# Stepwise mutation of a nanobody against a viral tail protein

The target is a tail protein from a viral metagenome, possibly a single domain of it.

Target sequence: MANVIDKDPIVLDTFTANVTIKSTQIRIRKIVLIGAATDVACLEDADGNHIAILKSLGAISELDFGKSGKLFSGLSFNYDDINSGLGSGDYILIYLA

Starting nanobody (VHH), numbered sequentially along the chain: QVQLQESGGGTVQPGGSLKLSCSAAPESGLTVLEMGWFRQAPGQEREFVAGIRLGSGTAYYADSVKGRFTISRDNAMNAVYLQMNSVKAEDTAVYYCAAIALRDTSKRAIKDIYWGQGTQVTVSS

Co-folded model of the target and the binder:
Amino acid sequence: MANVIDKDPIVLDTFTANVTIKSTQIRIRKIVLIGAATDVACLEDADGNHIAILKSLGAISELDFGKSGKLFSGLSFNYDDINSGLGSGDYILIYLA
Amino acid sequence: QVQLQESGGGTVQPGGSLKLSCSAAPESGLTVLEMGWFRQAPGQEREFVAGIRLGSGTAYYADSVKGRFTISRDNAMNAVYLQMNSVKAEDTAVYYCAAIALRDTSKRAIKDIYWGQGTQVTVSS
């Protein structure tokens, strides 16, 4: 499996290395974690600040920012941070505005 | 922080019924989006039981409780209820209320889980 970072939606399905998705501003409409209960997904900006954290009671967790989206100063995934439970069969989907 | 207040735990005979309640008091800036129940028996990991999305009312259940337990909501109170019917010995556990709440600021969107203190349910003859 391989991450898809150059299309909408962005698809993260490989959680064994850091991924820089965008080093400049990016507007996100929705982030979806498809995983197991209590999984934790964390995304960072270009400076390594935690900008989105998703936890869920069930298999799917969403952050929906609406059609106008929410602007962030970059987007990356740091596998060795607070992310938890992510592995084969799990997905982080990032829909652009 | 979300303050969760659980009630309704106790002892019930196999095949009996029990109703658990939980209300959420989120601090300013937090919106409760989902609530539900987990349980933990001694020596076991905490396991999911049931959850409900407060906006849509969509309920979802662990396979082990489907058809026996029903989760419901009262959005005016940020409260949920777990109706436990046809209880079995394996349902004996500490039941934890859980809430998913969102803090959405100009710089961050944090959707985090908050836990209650737990309430004991004991199924014994």

All structures and binding outcomes here are computed predictions, with no affinity measurements behind them.

## Step 1: D104->E and R108->S

The binder takes two CDR3 mutations, D104->E and R108->S, and the modelled interaction gets stronger. E104 keeps the salt bridge that D104 makes with target K70, now on a side chain one methylene longer. R108 lies against target H50 and I51 and hydrogen-bonds to the H50 backbone, whereas the much smaller S108 retains only the I51 contact. Nearby, binder I110 gains a contact with target A52, and binder K111 loses its backbone hydrogen bond to target K55.

Removing a long, flexible arginine may let the loop settle more easily along the target strand, or glutamate may reach the lysine more comfortably. Neither mutation is tested alone, so the gain belongs to the pair. Both enter the baseline, the best design so far, on which each new step is built and against which it is judged.

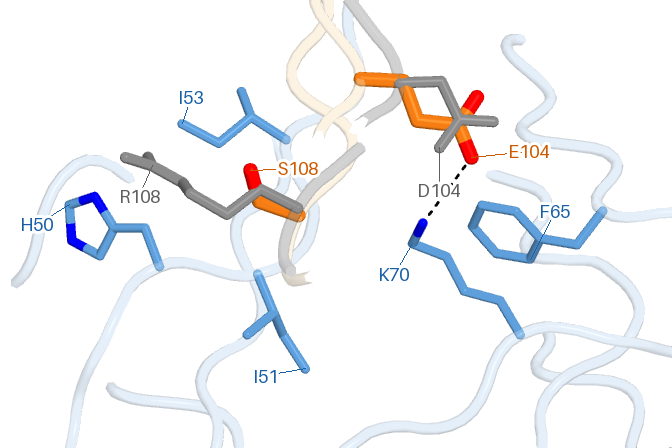
D104->E and R108->S near target H50, I51, I53, F65 and K70, with old side chains in gray, new ones in orange and target residues in blue. Here and below, any dashes link polar atoms that lie close in one sampled model; the text follows the consensus of the predictions, so the two can differ.

## Step 2: G55->K

With G55->K in CDR2, the binder is more likely to bind, by the model. Neither the glycine nor the lysine holds a steady contact with the target. The differences appear in CDR3, where binder E104 now rests against target F65 and binder I113 loses contact with the target's own K55. These shifts do not explain the gain, which may be an indirect effect of loop shape or overall charge. The mutation is carried forward.

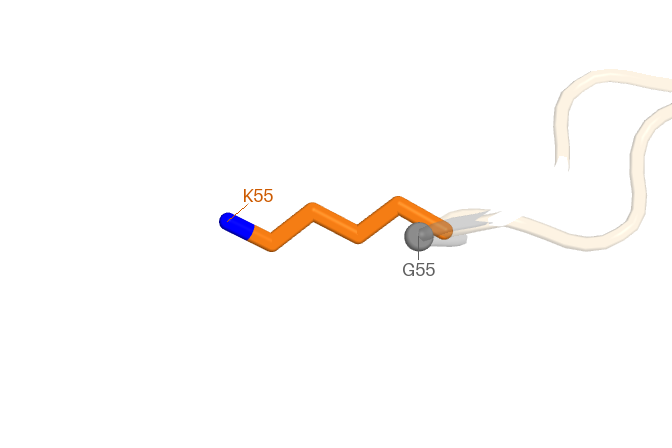
G55->K in the binder, with no target residue near enough to be drawn.

## Step 3: K111->N

The predicted effect of K111->N in CDR3 is negative. In the baseline, K111 pairs its backbone with that of target I53, hydrogen-bonds to target S61 and the E62 backbone, and lies against L63. Asparagine keeps the I53 pairing and adds contacts with target L54 and K55, including a hydrogen bond to the K55 backbone, but it loses S61, E62 and L63.

Elsewhere, binder A98 gains target L57, while the contacts of binder F38, E104 and A109 with target T38, F65 and L63, respectively, disappear. Asparagine is probably too short to reach across to the strand that carries target S61 to L63. The baseline keeps K111.

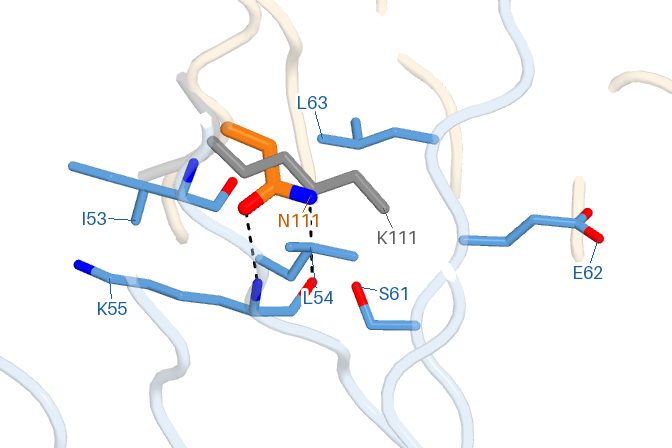
K111->N with target I53, L54, K55, S61, E62 and L63.

## Step 4: S106->P

S106->P in CDR3 leaves the modelled interaction essentially unchanged. Serine and proline both only graze target K70 and L71. Proline restricts the backbone and removes an amide hydrogen, so the neutral result suggests that the loop tolerates this constraint without profiting from it. The mutation is not adopted.

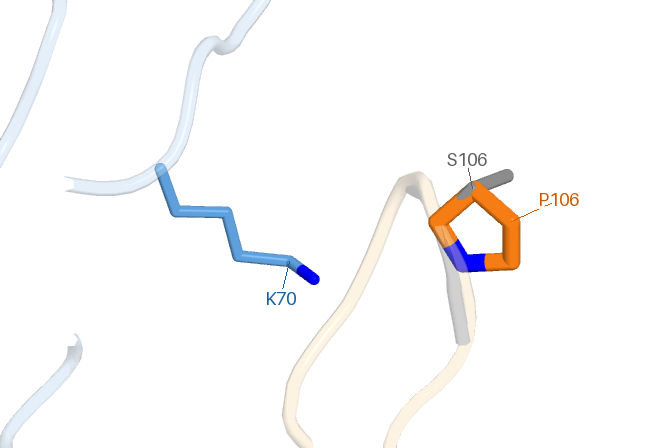
S106->P beside target K70.

## Step 5: G36->M

After G36->M in CDR1, the design is far less likely to bind, by the model. G36 has only marginal contact with target L57, and the methionine variant yields no reliable bound structure from which to read new contacts. A plausible inference is that the absence of a side chain leaves room for L57, and that methionine crowds this space or disturbs the binder's local structure. Glycine stays.

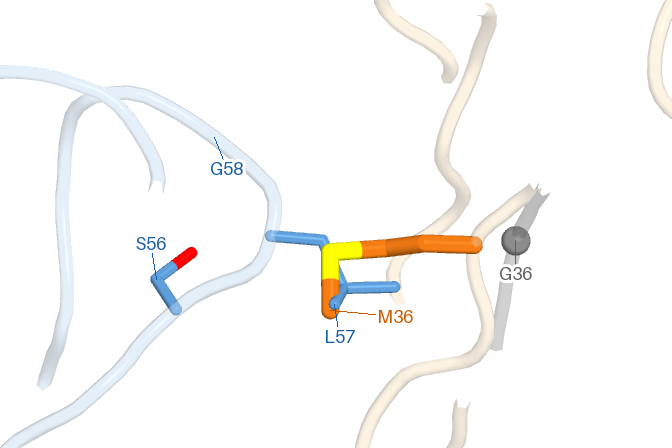
G36->M, with the variant overlaid on the earlier design's pose, near target S56, L57 and G58.

## Step 6: K111->Q

K111->Q in CDR3 makes the modelled interaction stronger. Glutamine preserves what lysine provides: the backbone pairing with target I53, the hydrogen bonds to S61 and the E62 backbone, and the contact with L63. It also touches target L54 and hydrogen-bonds to the K55 backbone. Binder F48 gains target G58 and binder I113 regains target K55, although binder E34 loses its contacts with target S56 and its hydrogen bond to the L57 backbone.

The comparison with step 3 is informative because asparagine and glutamine carry the same amide, which can both donate and accept hydrogen bonds. Glutamine's extra methylene appears to let it engage both target strands at once, whereas asparagine reaches only one. Q111 joins the baseline.

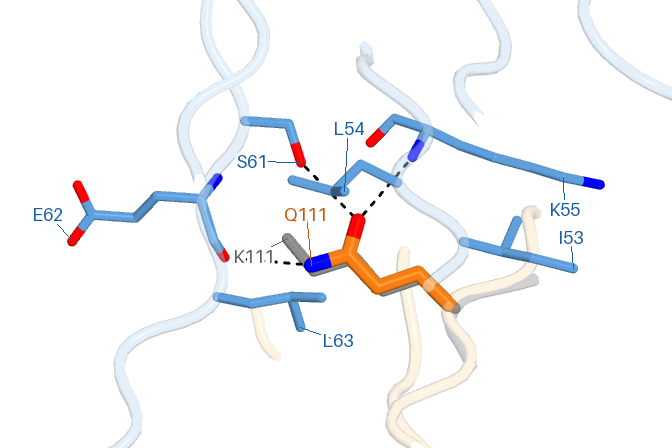
K111->Q among target I53, L54, K55, S61, E62 and L63.

## Step 7: K107->R

For K107->R in CDR3, the predicted effect is neutral. Both residues sit at the fringe of the interface, brushing target I51, K70 and F72. The exchange conserves the positive charge, and the guanidinium group finds no new partner on the target. K107 remains in the baseline.

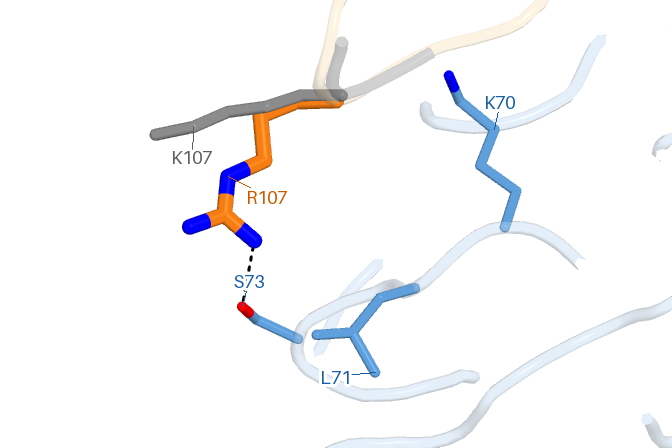
K107->R near target K70, L71 and S73.

## Step 8: I113->E

With I113->E in CDR3, the design is about as likely to bind as the baseline, by the model. Isoleucine packs against target K55, while glutamate makes only slight contact with it and forms no salt bridge. Meanwhile, binder E34 recovers its contact and hydrogen bond with target S56 and its hydrogen bond to the L57 backbone. These bonds, or a loose attraction between the new acid and target K55, may offset the lost packing. The baseline retains I113.

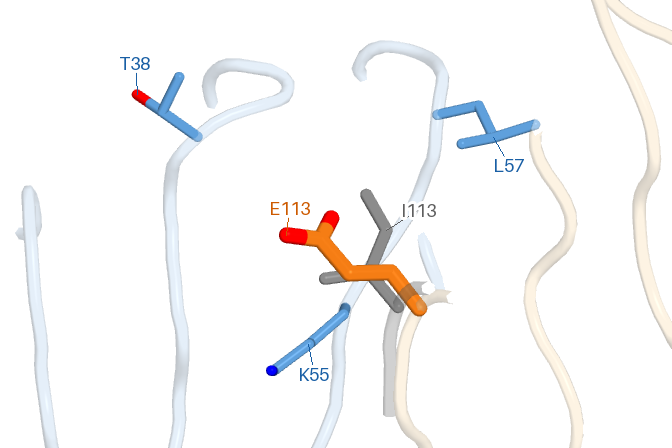
I113->E with target T38, K55 and L57.

## Step 9: E34->L

The modelled interaction weakens with E34->L in CDR1. Leucine lies against target L57 just as glutamate does. Binder A98 and Q111 gain contacts with target L57 and I53, respectively, while binder Y60 loses target G58 and binder I100 loses target K55.

A hydrophobic residue might seem the natural neighbor for L57, but the result suggests that the carboxylate contributes something leucine cannot. Its hydrogen bonds to the target loop in some earlier designs are consistent with this, although they are absent from the current baseline. E34 is kept.

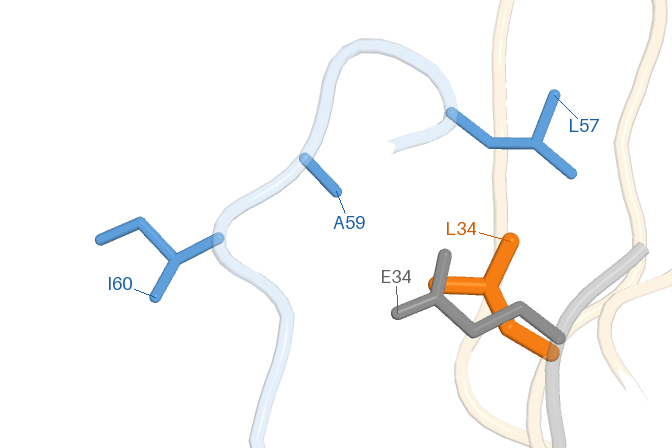
E34->L near target L57, A59 and I60.

## Step 10: G36->P and T105->K

Combining G36->P in CDR1 with T105->K in CDR3 has a strongly negative predicted effect. K105 keeps the threonine's hydrogen bond to target K70, which is made through the binder backbone. P36 presses against target L57, which glycine scarcely touches, while binder F48 loses L57 and binder I100 loses target K55. New contacts form between binder Y60 and target A59 and between binder Q111 and target I53, and the binder S106 backbone hydrogen-bonds to target K70.

Together with step 5, this suggests that a side chain at position 36 interferes with the seating of L57. However, K105 also brings a positive charge near target K70, and the two effects cannot be separated. Neither mutation is retained.

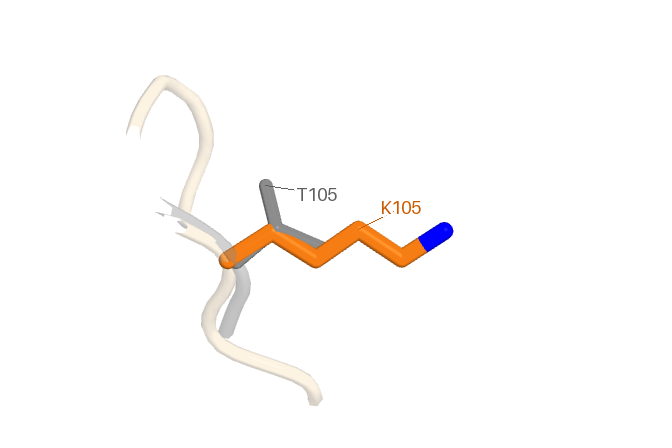
T105->K in the binder, with no target residue within drawing distance.

## Step 11: D112->F

D112->F in CDR3 makes the design more likely to bind, by the model. The aspartate forms a salt bridge with target K55, whereas phenylalanine only skims that residue, and no other contact changes. The contacts therefore do not account for the improvement. Exposed salt bridges often contribute little because water competes for both charges, and phenylalanine may better support the extended conformation of this part of the loop. F112 becomes part of the baseline.

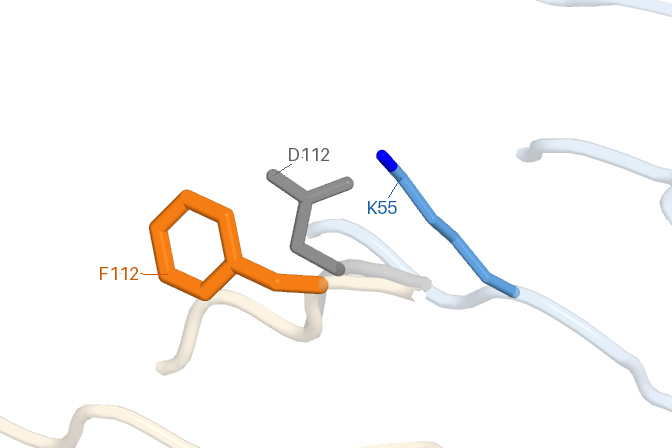
D112->F next to target K55.

## Step 12: I113->Q

I113->Q in CDR3 gives a weaker modelled interaction. In the present baseline, I113 packs against both target K55 and L57. Glutamine makes only glancing contacts with these residues and with target T38 and S56. The loss of nonpolar packing is a likely cause, though it cannot be the whole account, since glutamate is tolerated on the earlier baseline of step 8. Glutamine lacks that residue's charge, and no compensating hydrogen bonds appear. The mutation is dropped.

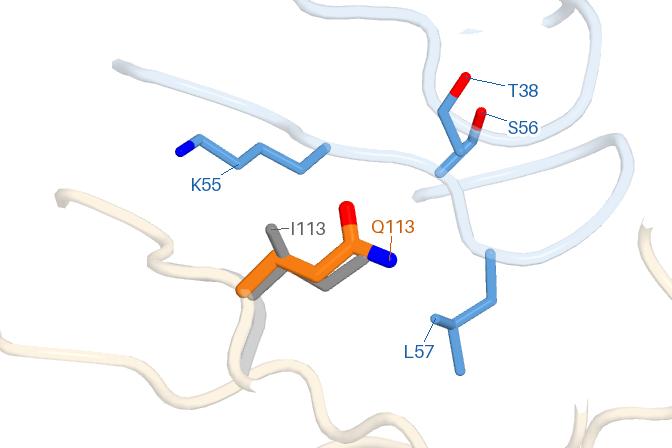
I113->Q near target T38, K55, S56 and L57.

## Step 13: I113->T

At the same CDR3 position, I113->T also has a negative predicted effect. Threonine is branched like isoleucine but smaller and more polar, and its contact with target K55 and L57 is faint. Binder R53 gains a contact with target I60, which is evidently not enough to compensate. Branching alone does not seem to replace isoleucine's nonpolar surface, and I113 stays.

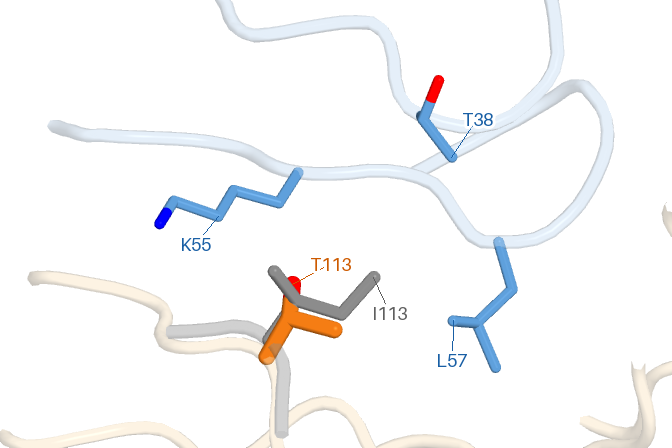
I113->T with target T38, K55 and L57.

## Step 14: E34->Q

With E34->Q in CDR1, the modelled interaction gets much weaker. The glutamate's packing against target L57 gives way to slight contacts with L57, I60 and S61. Glutamine has nearly the same size and shape as glutamate, so the large loss points to the negative charge or the hydrogen-bonding pattern of the carboxylate. E34 has no salt bridge with the target, which leaves the mechanism uncertain. The baseline is unchanged.

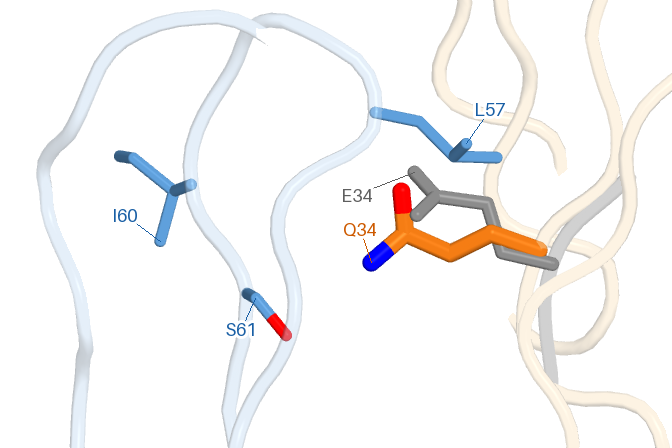
E34->Q near target L57, I60 and S61.

## Step 15: E34->D and K107->R

E34->D in CDR1, together with K107->R in CDR3, produces no appreciable change in the modelled interaction. D34 maintains the contact with target L57, and R107, like lysine, remains at the margin of target I51, K70 and F72. In the binder framework, F48 gains target A37 and W115 loses target T38.

Because K107->R is neutral alone in step 7, aspartate is probably close to neutral as well. This supports the inference that an acidic group at position 34 matters more than its exact reach. Neither mutation is carried forward.

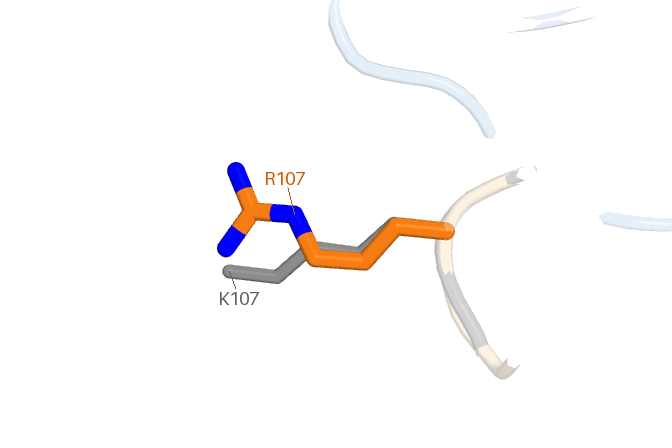
K107->R in the binder, with no target residue close enough to appear.

## Step 16: E34->W

The predicted effect of E34->W in CDR1 is strongly negative. Tryptophan contacts target L57, as glutamate does, but the surrounding packing changes. Binder F38 loses target A37 and T38, and binder F48 loses L57, while binder Y60 gains target A59 and binder W115 gains L57. The mutation removes the acid and adds a bulky ring, which probably shifts the target away from the framework phenylalanines. E34 remains.

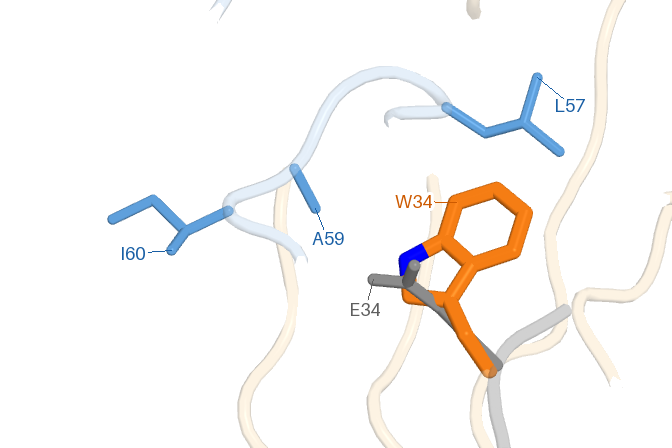
E34->W beside target L57, A59 and I60.

## Step 17: A98->W

A98->W in CDR3 leaves the design far less likely to bind, by the model. Alanine is only just in contact with target L57, whereas tryptophan packs directly against it. Much as in step 16, binder Y60 gains target A59, binder W115 gains L57, and binder F38 loses target A37 and T38. Binder I100 also loses target K55. The similar pattern suggests that extra bulk around L57 displaces the target at the expense of existing contacts. The baseline keeps A98.

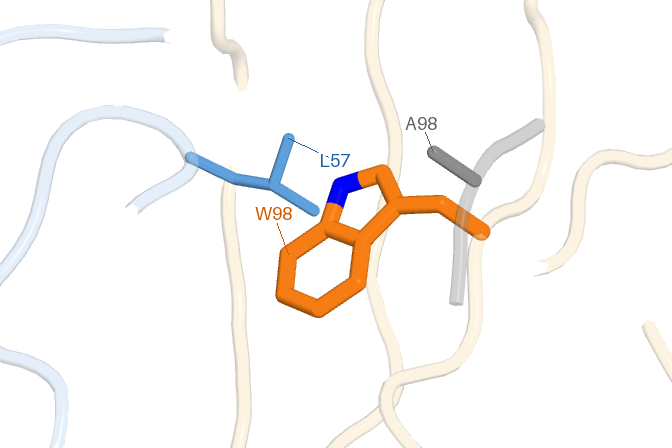
A98->W against target L57.

## Step 18: I100->G and I113->V

When I100->G and I113->V are made together in CDR3, the modelled interaction becomes much weaker. Both isoleucines pack against target K55 and L57 in the baseline, and the variant has no dependable predicted pose. The pair of mutations strips nonpolar surface from this patch, and glycine may also loosen the loop. I100->G is the more drastic chemical change, but its share of the loss is not isolated. Both mutations are discarded.

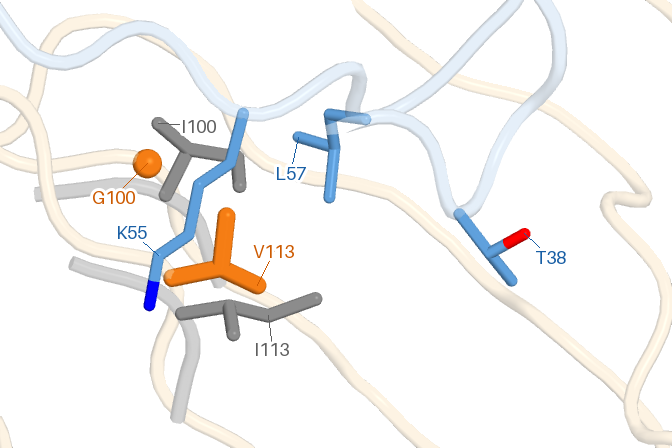
I100->G and I113->V near target T38, K55 and L57.

## The resulting design

The best design overall is the baseline set in step 11, which carries G55->K, D104->E, R108->S, K111->Q and D112->F. By the model, it is far more likely to bind than the starting nanobody, and its interface is predicted with confidence.

Final sequence: QVQLQESGGGTVQPGGSLKLSCSAAPESGLTVLEMGWFRQAPGQEREFVAGIRLKSGTAYYADSVKGRFTISRDNAMNAVYLQMNSVKAEDTAVYYCAAIALRETSKSAIQFIYWGQGTQVTVSS

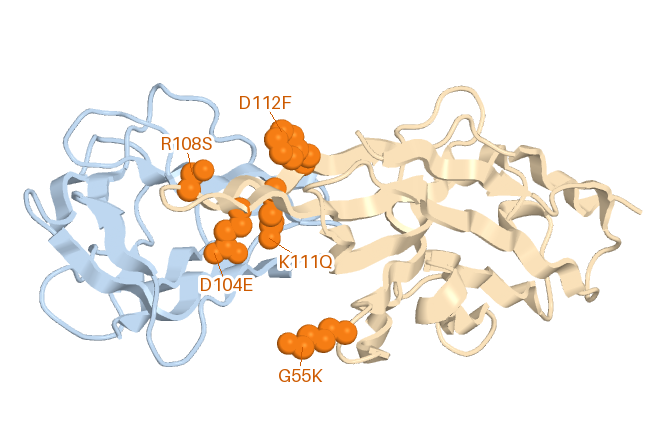
The whole final complex, with the target in pale blue, the binder in pale orange and the side chains that differ from the start as orange spheres.

## What the predictions favor for this target

The predictions favor a CDR3 that runs along the target's I51 to K55 strand, with binder A109 and Q111 pairing backbone to backbone and I110 resting on target A52 and I53. Position 111 does best with glutamine, a polar side chain long enough to hydrogen-bond to target S61 and the backbones of K55 and E62, while asparagine appears too short. Binder L102 and A109 provide nonpolar contact with target L63. Binder E104 and the T105 backbone hold target K70, with the acid at 104 favored in combination with a small serine at 108.

The other focus is target L57, surrounded by binder E34, F38, F48, I100 and I113. Here the predictions favor an acid at 34, small residues at 36 and 98, and retention of both isoleucines. At 113, glutamate is tolerated on an earlier baseline, but the neutral polar residues tried are unfavorable. Binder K55 and F112 are favored for reasons the contacts do not reveal, and the substitutions tried at 106 and 107 matter little.

The main things to avoid are removing the charge at 34, adding bulk around target L57 and thinning the nonpolar packing against it. An added contact is not necessarily a predicted gain, and a lost salt bridge is not necessarily a predicted loss.